# Interface mutations in a minibinder against a TetR regulator

The target was a TetR transcriptional regulator from Burkholderiales.

Target sequence: MARPRTFDEDVVIARAAEVFGRIGYNACSVDDLVEATALHRGSLYKAFGSKRGLFERVLDQALVGEWYRDPAVLDLLITALRELAPTDLPIAARCRDALQAYGEHAAELLGARLLDHLPTHDSNKE

Starting binder sequence: FVIRLNANLRYIYYVVVDYYGRHGPGEDAPLVRMFFEFAKNGNRDQAEDEGDDLLHRIRRAEAAQ

Modelled complex:
């Protein structure tokens, strides 16, 4: 059997997803991705083409199943909408398809996630 | 190959050439080489990725002065 390269890439994509979701697309440097994924720059480019290519794979992996239940996926979608969709038609189409499949309360879904980023008081000190 | 660069890459190219021409590339030498190779070969997305990293490094270095 051939070695499962898809397995290793899935882990890399998941680690990149965490970084993109936390700090955003444009603010995320290739240095940040190297650190998060443990791949050197050449391997990232060979496997994914570019930072944009890696982000596209991140979205594809994230926007499956009941993606709307995962706050991390909501953060990625918000990042894509704000930073890529205005000028990147394939990314915009992917975002549109996912939000249309979710349905008429998509704006409330994303708005609620944005508001959840507001800091909470020390109520969690337990 | 400079004339074939889009406006964003041409801006980055001149910033990178000006800064590293004055300061030497130092620890950034591999990234500077990678940026020029991507730009020369028409790898637009990769050139922009590396160029953005170099701009970030330059701006941080200048802020520290």
């Amino acid at each position: 059997m051939a070695r499962p390269r898809t397995f290793d890439e899935d882990v890399v994509i998941a680690r990149a997803a965490e970084v993109f979701g936390r700090i955003g697309y444009n603010a995320c440097s290739v240095d940040d991705l190297v650190e998060a994924t443990a791949l050197h720059r050449g391997s990232l480019y060979k496997a994914f083409g570019s930072k944009r290519g890696l982000f596209e794979r991140v979205l594809d992996q994230a926007l499956v199943g009941e993606w709307y239940r995962d706050p991390a996926v909501l953060d990625l979608l918000i990042t894509a909408l704000r930073e890529l969709a205005p000028t990147d038609l394939p990314i915009a189409a992917r975002c549109r398809d996912a939000l249309q499949a979710y349905g008429e309360h998509a704006a409330e879904l994303l708005g609620a996630r944005l508001l959840d980023h507001l800091p909470t008081h020390d109520s969690n000190k337990e | 190959f400079v004339i074939r660069l889009n406006a964003n890459l041409r801006y980055i190219y001149y910033v990178v050439v000006d800064y590293y021409g004055r300061h030497g590339p130092g620890e950034d030498a591999p990234l500077v080489r990678m940026f020029f190779e991507f730009a020369k070969n028409g790898n637009r997305d990769q050139a922009e990725d590396e160029g953005d990293d170099l701009l970030h490094r330059i701006r941080r270095a200048e802020a520290a002065q």

All structures and effects on binding are a prediction model's estimates, presumably reasonable but never measured.

## The binder's third helix opposite target R41 and S29

In trial 1, the binder mutation E50D came out far behind the starting design, the initial reference, in the prediction. E50, on the third helix, had formed a salt bridge with target R41 and had both hydrogen-bonded to and rested against target Y45. The variant could not be placed reliably. Aspartate keeps the charge but is one methylene shorter, so it probably lacked the reach.

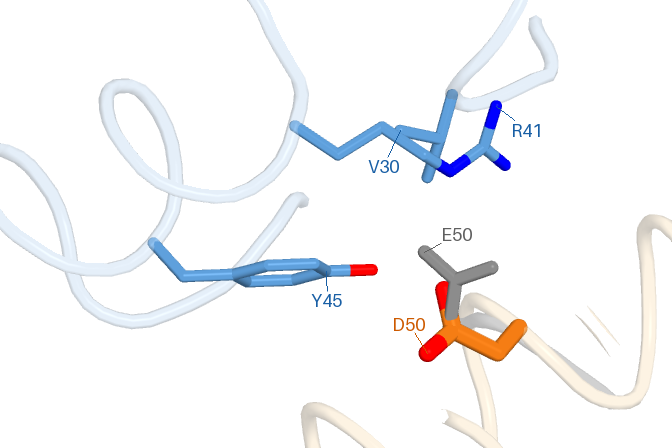
E50D laid onto the reference pose, with the old side chain in gray, the new one in orange and target V30, R41 and Y45 in blue. Only one of the repeated predictions is pictured each time, with dashes for its possible hydrogen bonds; the discussion ignores those that don't recur across predictions.

With E50V in trial 2, the modelled interface deteriorated sharply. No dependable binding arrangement emerged, presumably because the short, nonpolar valine could replace neither the salt bridge to target R41 nor the hydrogen bond to target Y45.

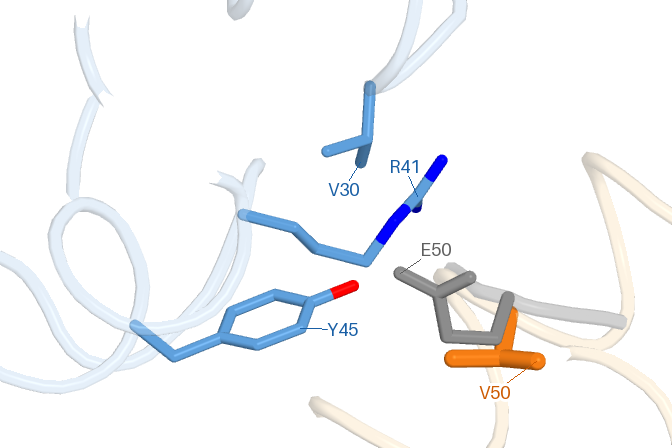
E50V beside target V30, R41 and Y45.

Trial 3 introduced H56R further along the same helix, and the modelled interface improved greatly. Histidine had made no consistent contact, whereas arginine hydrogen-bonded to the backbone of target N26 and lay against target S29. Its length and hydrogen-bond donors apparently suited this loop well enough to outweigh the nearby positive charge of target K51. This variant became the reference.

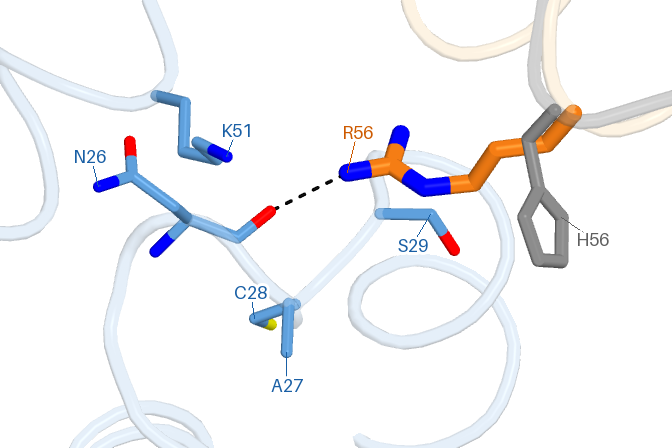
H56R with target N26, A27, C28, S29 and K51.

D53H, in trial 4, fell far behind the new reference in the prediction. Binder D53 had sat against target S29 and V30, hydrogen-bonded to the backbone of V30 and D31, and formed a salt bridge with R41. Histidine left the binder's placement uncertain, suggesting that a bulkier, largely neutral ring could not stand in for the compact carboxylate.

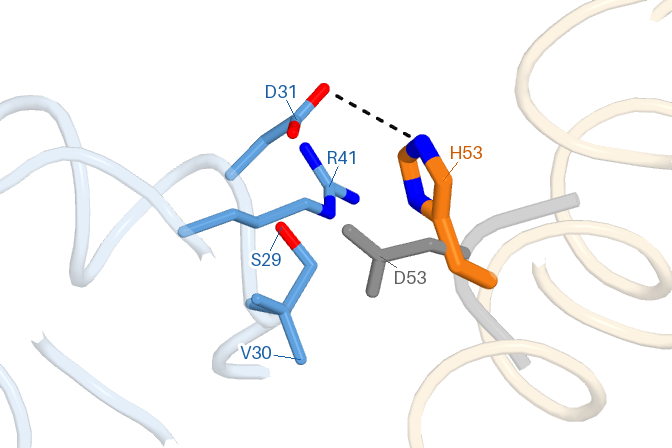
D53H among target S29, V30, D31 and R41.

In trial 5, R56Y made the modelled interface deteriorate markedly. Tyrosine kept neither the hydrogen bond to target N26 nor the contact with target S29, although binder E50 gained packing against target R41. The rigid ring was probably less able than arginine to present a donor to the loop backbone.

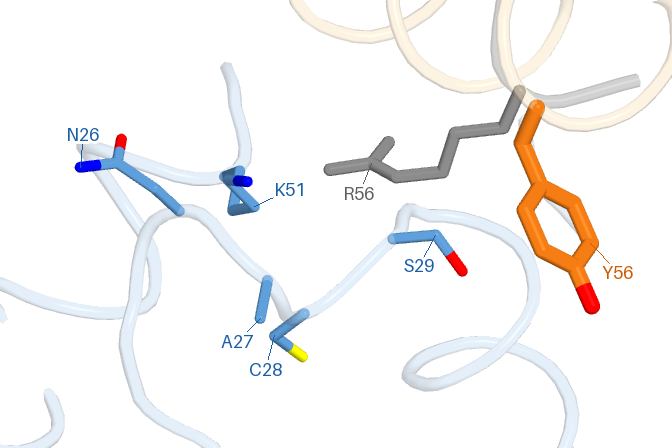
R56Y near target N26, A27, C28, S29 and K51.

## Around target Y45 and the N26–D31 segment

Trial 6 placed F38M on the binder's second helix and came out about level in the prediction. Like phenylalanine, methionine leaned on target Y45, which suggested that an aromatic ring was dispensable here. Packing of binder M34 on target Y45 and of binder Q46 on target G49 was lost at little apparent cost. The reference kept F38.

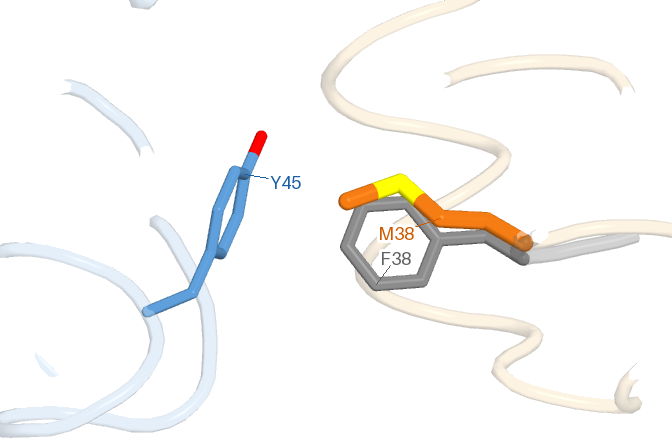
F38M next to target Y45.

R56L, in trial 7, came out behind in the prediction, though by less than tyrosine had. Leucine found no lasting contact with the target. Its side chain cannot donate a hydrogen bond, so the loss of arginine's link to target N26 was again a likely cause.

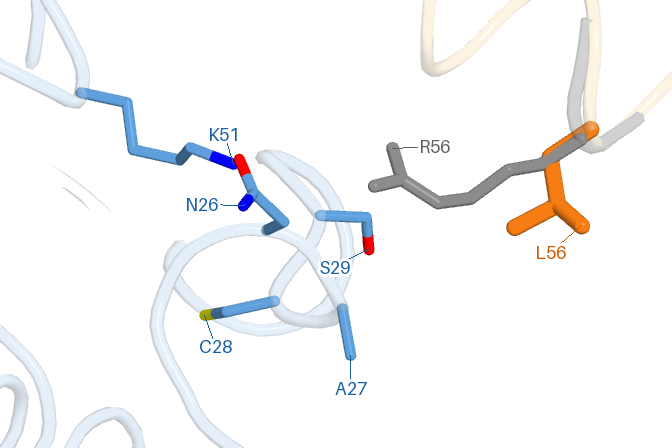
R56L with target N26, A27, C28, S29 and K51.

With D53E in trial 8, the modelled interface deteriorated severely. The charge was conserved, yet no convincing complex was obtained. The extra methylene may have pushed the carboxylate out of the position from which aspartate reached both the target's V30–D31 backbone and its R41.

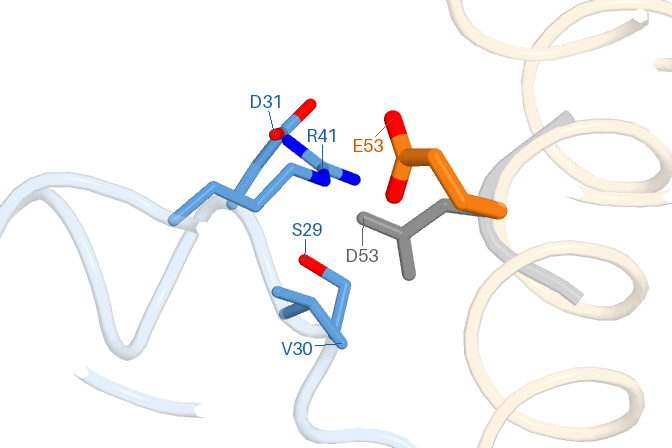
D53E beside target S29, V30, D31 and R41.

Trial 9 tested D49Y, which finished far behind in the prediction. D49, on the binder's third helix, had nestled among target V30, Y45 and K51 and hydrogen-bonded to the K51 backbone. The variant had no well-defined placement, plausibly because tyrosine was too large for this space and also removed the negative charge.

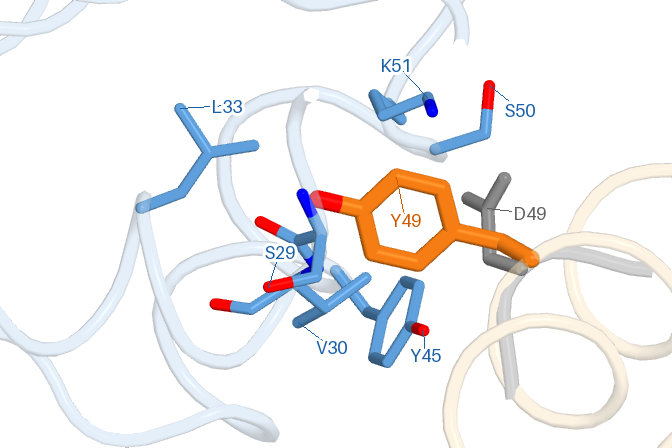
D49Y laid onto the reference pose, with target S29, V30, L33, Y45, S50 and K51.

Q46V, one helical turn earlier, caused a large deterioration of the modelled interface in trial 10. Glutamine had touched target Y45 and G49 and hydrogen-bonded to the G49 backbone. Valine retained only the Y45 contact, and binder F38 lost its own contact with that tyrosine. Binder R56 gained a backbone hydrogen bond to target A27 and no longer lay near target K51, but this evidently did not compensate.

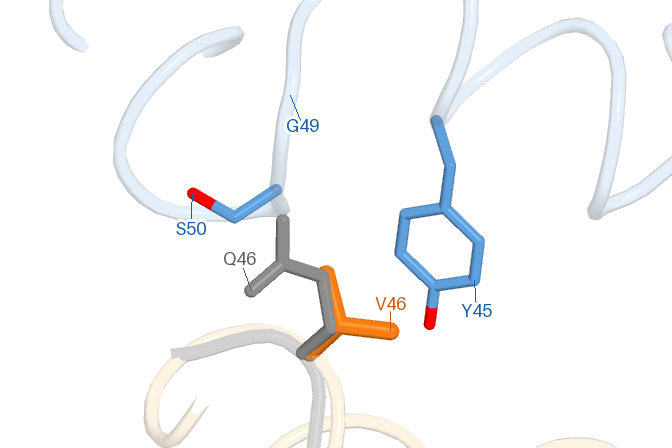
Q46V near target Y45, G49 and S50.

In trial 11, Q46I also came out behind in the prediction, although less heavily. Isoleucine likewise kept target Y45 but lost target G49, and binder F38 again disengaged. Both results pointed to a role for glutamine's amide at the G49 backbone. The contacts did not clearly explain the milder penalty for isoleucine.

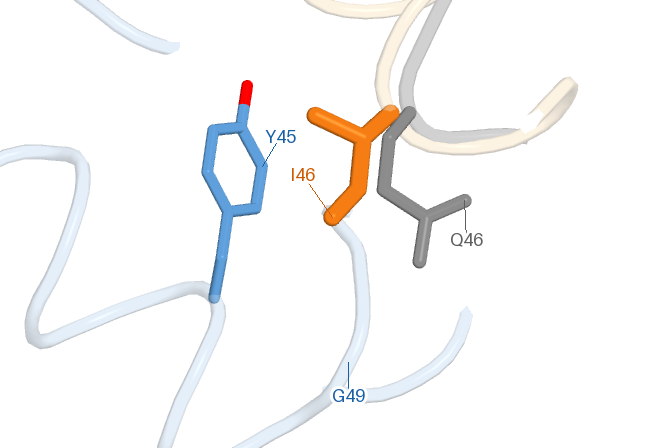
Q46I with target Y45 and G49.

## Charged positions along the binder's third helix

The charge reversal R57E, in trial 12, made the modelled interface deteriorate steeply. Binder R57 had formed a salt bridge with target D31 while lying close to the similarly charged target R41. With glutamate, the binder's position became unreliable. Replacing attraction to D31 with repulsion probably cost more than any relief near R41 could return.

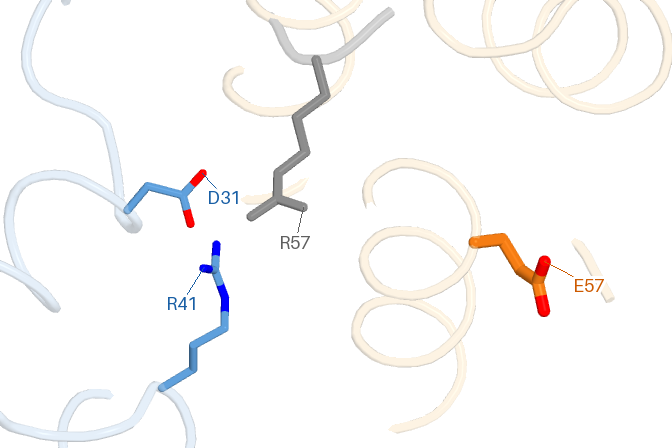
R57E laid onto the reference pose, with target D31 and R41.

Trial 13 made the binder mutation D45E, which came out ahead in the prediction. Aspartate had only grazed target S50 and R52, whereas glutamate formed a hydrogen bond with S50. The added methylene seemed to bring the same acidic group within reach of this loop residue. The design carrying both H56R and D45E became the reference.

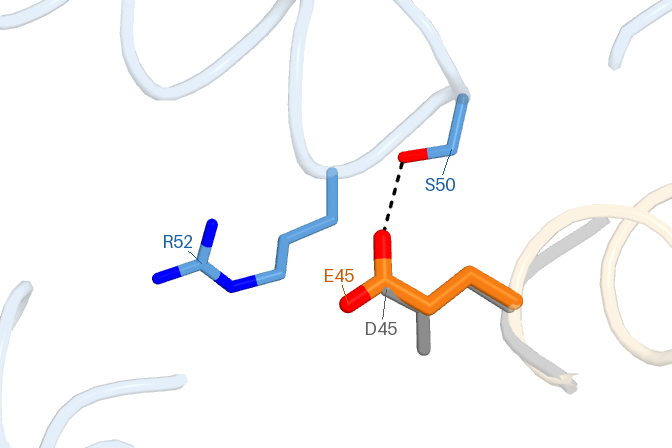
D45E beside target S50 and R52.

Against this reference, D53K in trial 14 landed far behind in the prediction. No trustworthy bound arrangement was found. Lysine cannot accept the hydrogen bonds that aspartate took from the backbone of target V30 and D31, and its long, positive side chain would be expected to repel target R41.

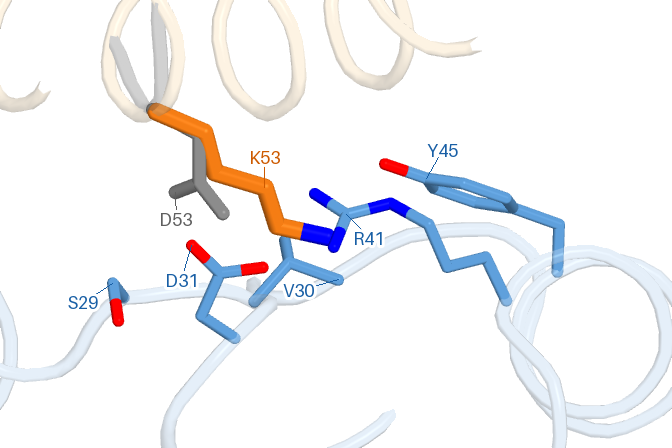
D53K laid onto the reference pose, with target S29, V30, D31, R41 and Y45.

After D53P in trial 15, the modelled interface deteriorated greatly, and the binding mode was again unresolved. Proline removed the carboxylate that had engaged target V30, D31 and R41. Lacking a backbone amide hydrogen, it may also have distorted the helix that carried most of the binder's contacts.

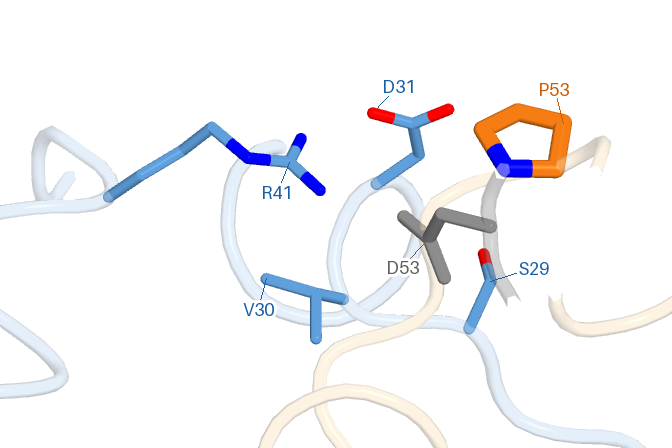
D53P laid onto the reference pose, with target S29, V30, D31 and R41.

Trial 16, E50F, put the design far behind in the prediction. Phenylalanine could in principle stack with target Y45 or R41, but no credible complex resulted. Together with the aspartate and valine variants, this suggested that the position needed both the length and the charge of glutamate.

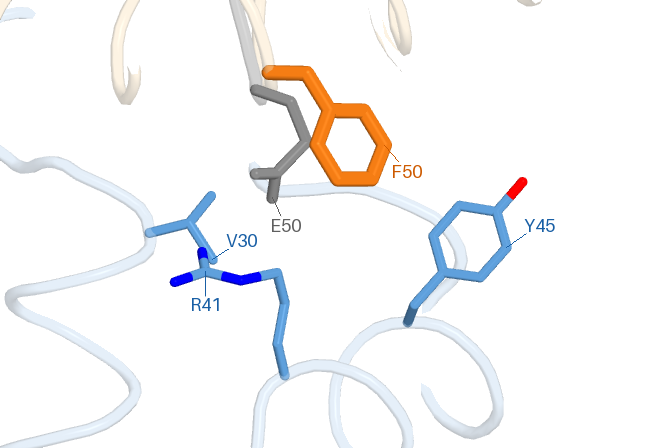
E50F near target V30, R41 and Y45.

In trial 17, D49N led to a large deterioration of the modelled interface. Asparagine preserved the packing against target V30, Y45 and K51 and the hydrogen bond to the K51 backbone, so the contacts did not explain the result. Loss of negative charge near that lysine, shared with D49Y, was one possible reason.

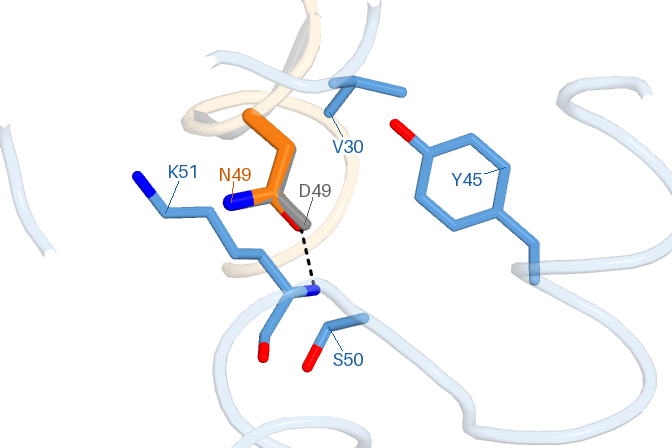
D49N among target V30, Y45, S50 and K51.

D53G, in trial 18, came out behind in the prediction, though less so than the other replacements at this position. Glycine made no persistent target contact, and binder M34 parted from target Y45. Meanwhile, binder E50 gained packing on target R41, and binder R56 hydrogen-bonded to the target A27 backbone and left the vicinity of target K51. An empty site was perhaps easier to accommodate than an ill-fitting residue.

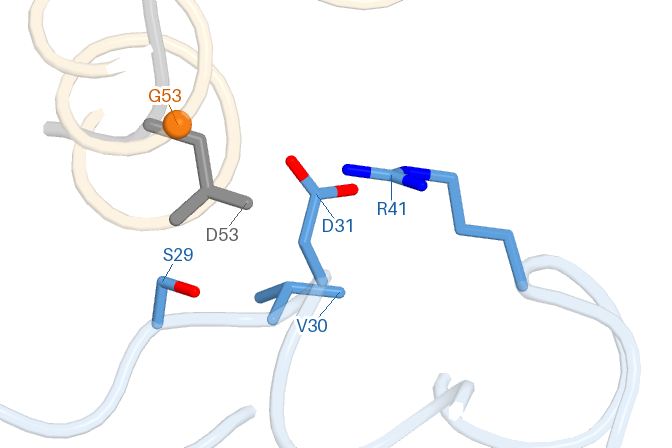
D53G with target S29, V30, D31 and R41.

With E45I in trial 19, the modelled interface deteriorated sharply. Isoleucine merely brushed target S50, to which glutamate had hydrogen-bonded, and binder D53 lost its packing against target S29. Considered alongside the original aspartate, this implied that the position benefited from both polarity and reach.

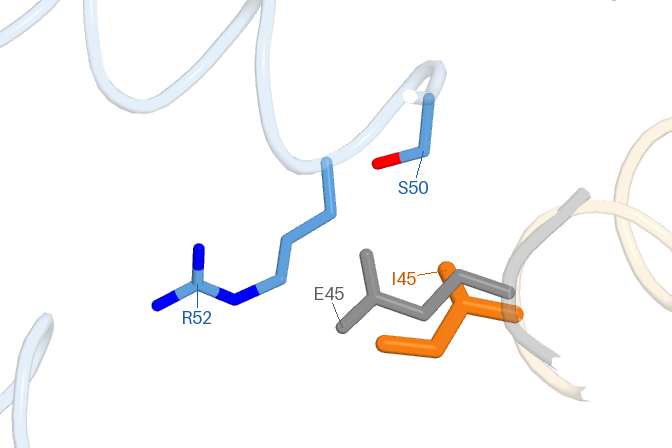
E45I beside target S50 and R52.

## The interface as a whole

The best design combined H56R and D45E and came out far ahead of the starting binder in the prediction, with a confidently modelled interface.

Final binder sequence: FVIRLNANLRYIYYVVVDYYGRHGPGEDAPLVRMFFEFAKNGNREQAEDEGDDLLRRIRRAEAAQ

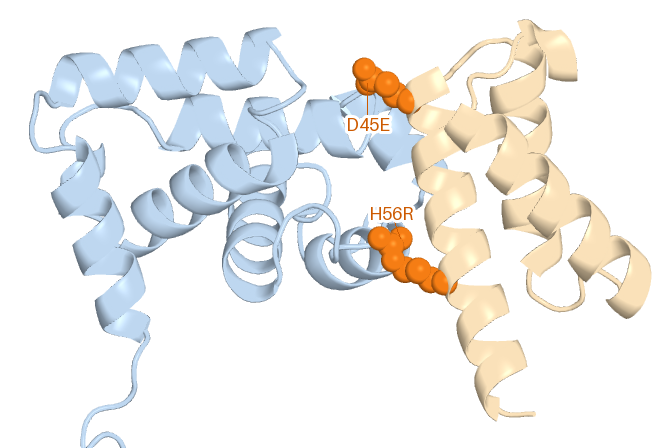
The final complex, with the target in pale blue, the binder in pale orange and the side chains introduced by D45E and H56R as orange spheres.

The predictions favored a binder whose third helix offered polar side chains of closely matched length, several of them bonding to the target's backbone. At the center, they favored aspartate at binder position 53 for the target's V30–D31 backbone and R41, glutamate at 50 for target R41 and Y45, and aspartate at 49 for target K51. On one flank, glutamate at 45 and glutamine at 46 engaged target S50 and G49, respectively. On the other, arginines at 56 and 57 reached the target's N26 backbone and D31. The binder's second helix added nonpolar packing against target R41 and Y45 through L31, M34 and F38. Of these three, only F38 was varied, and methionine served about as well.

The predictions disfavored every replacement tried at binder positions 49, 50 and 53, including the conservative D49N, E50D and D53E. They also argued against branched nonpolar residues at 45 and 46, leucine or tyrosine at 56, and a reversed charge at 57.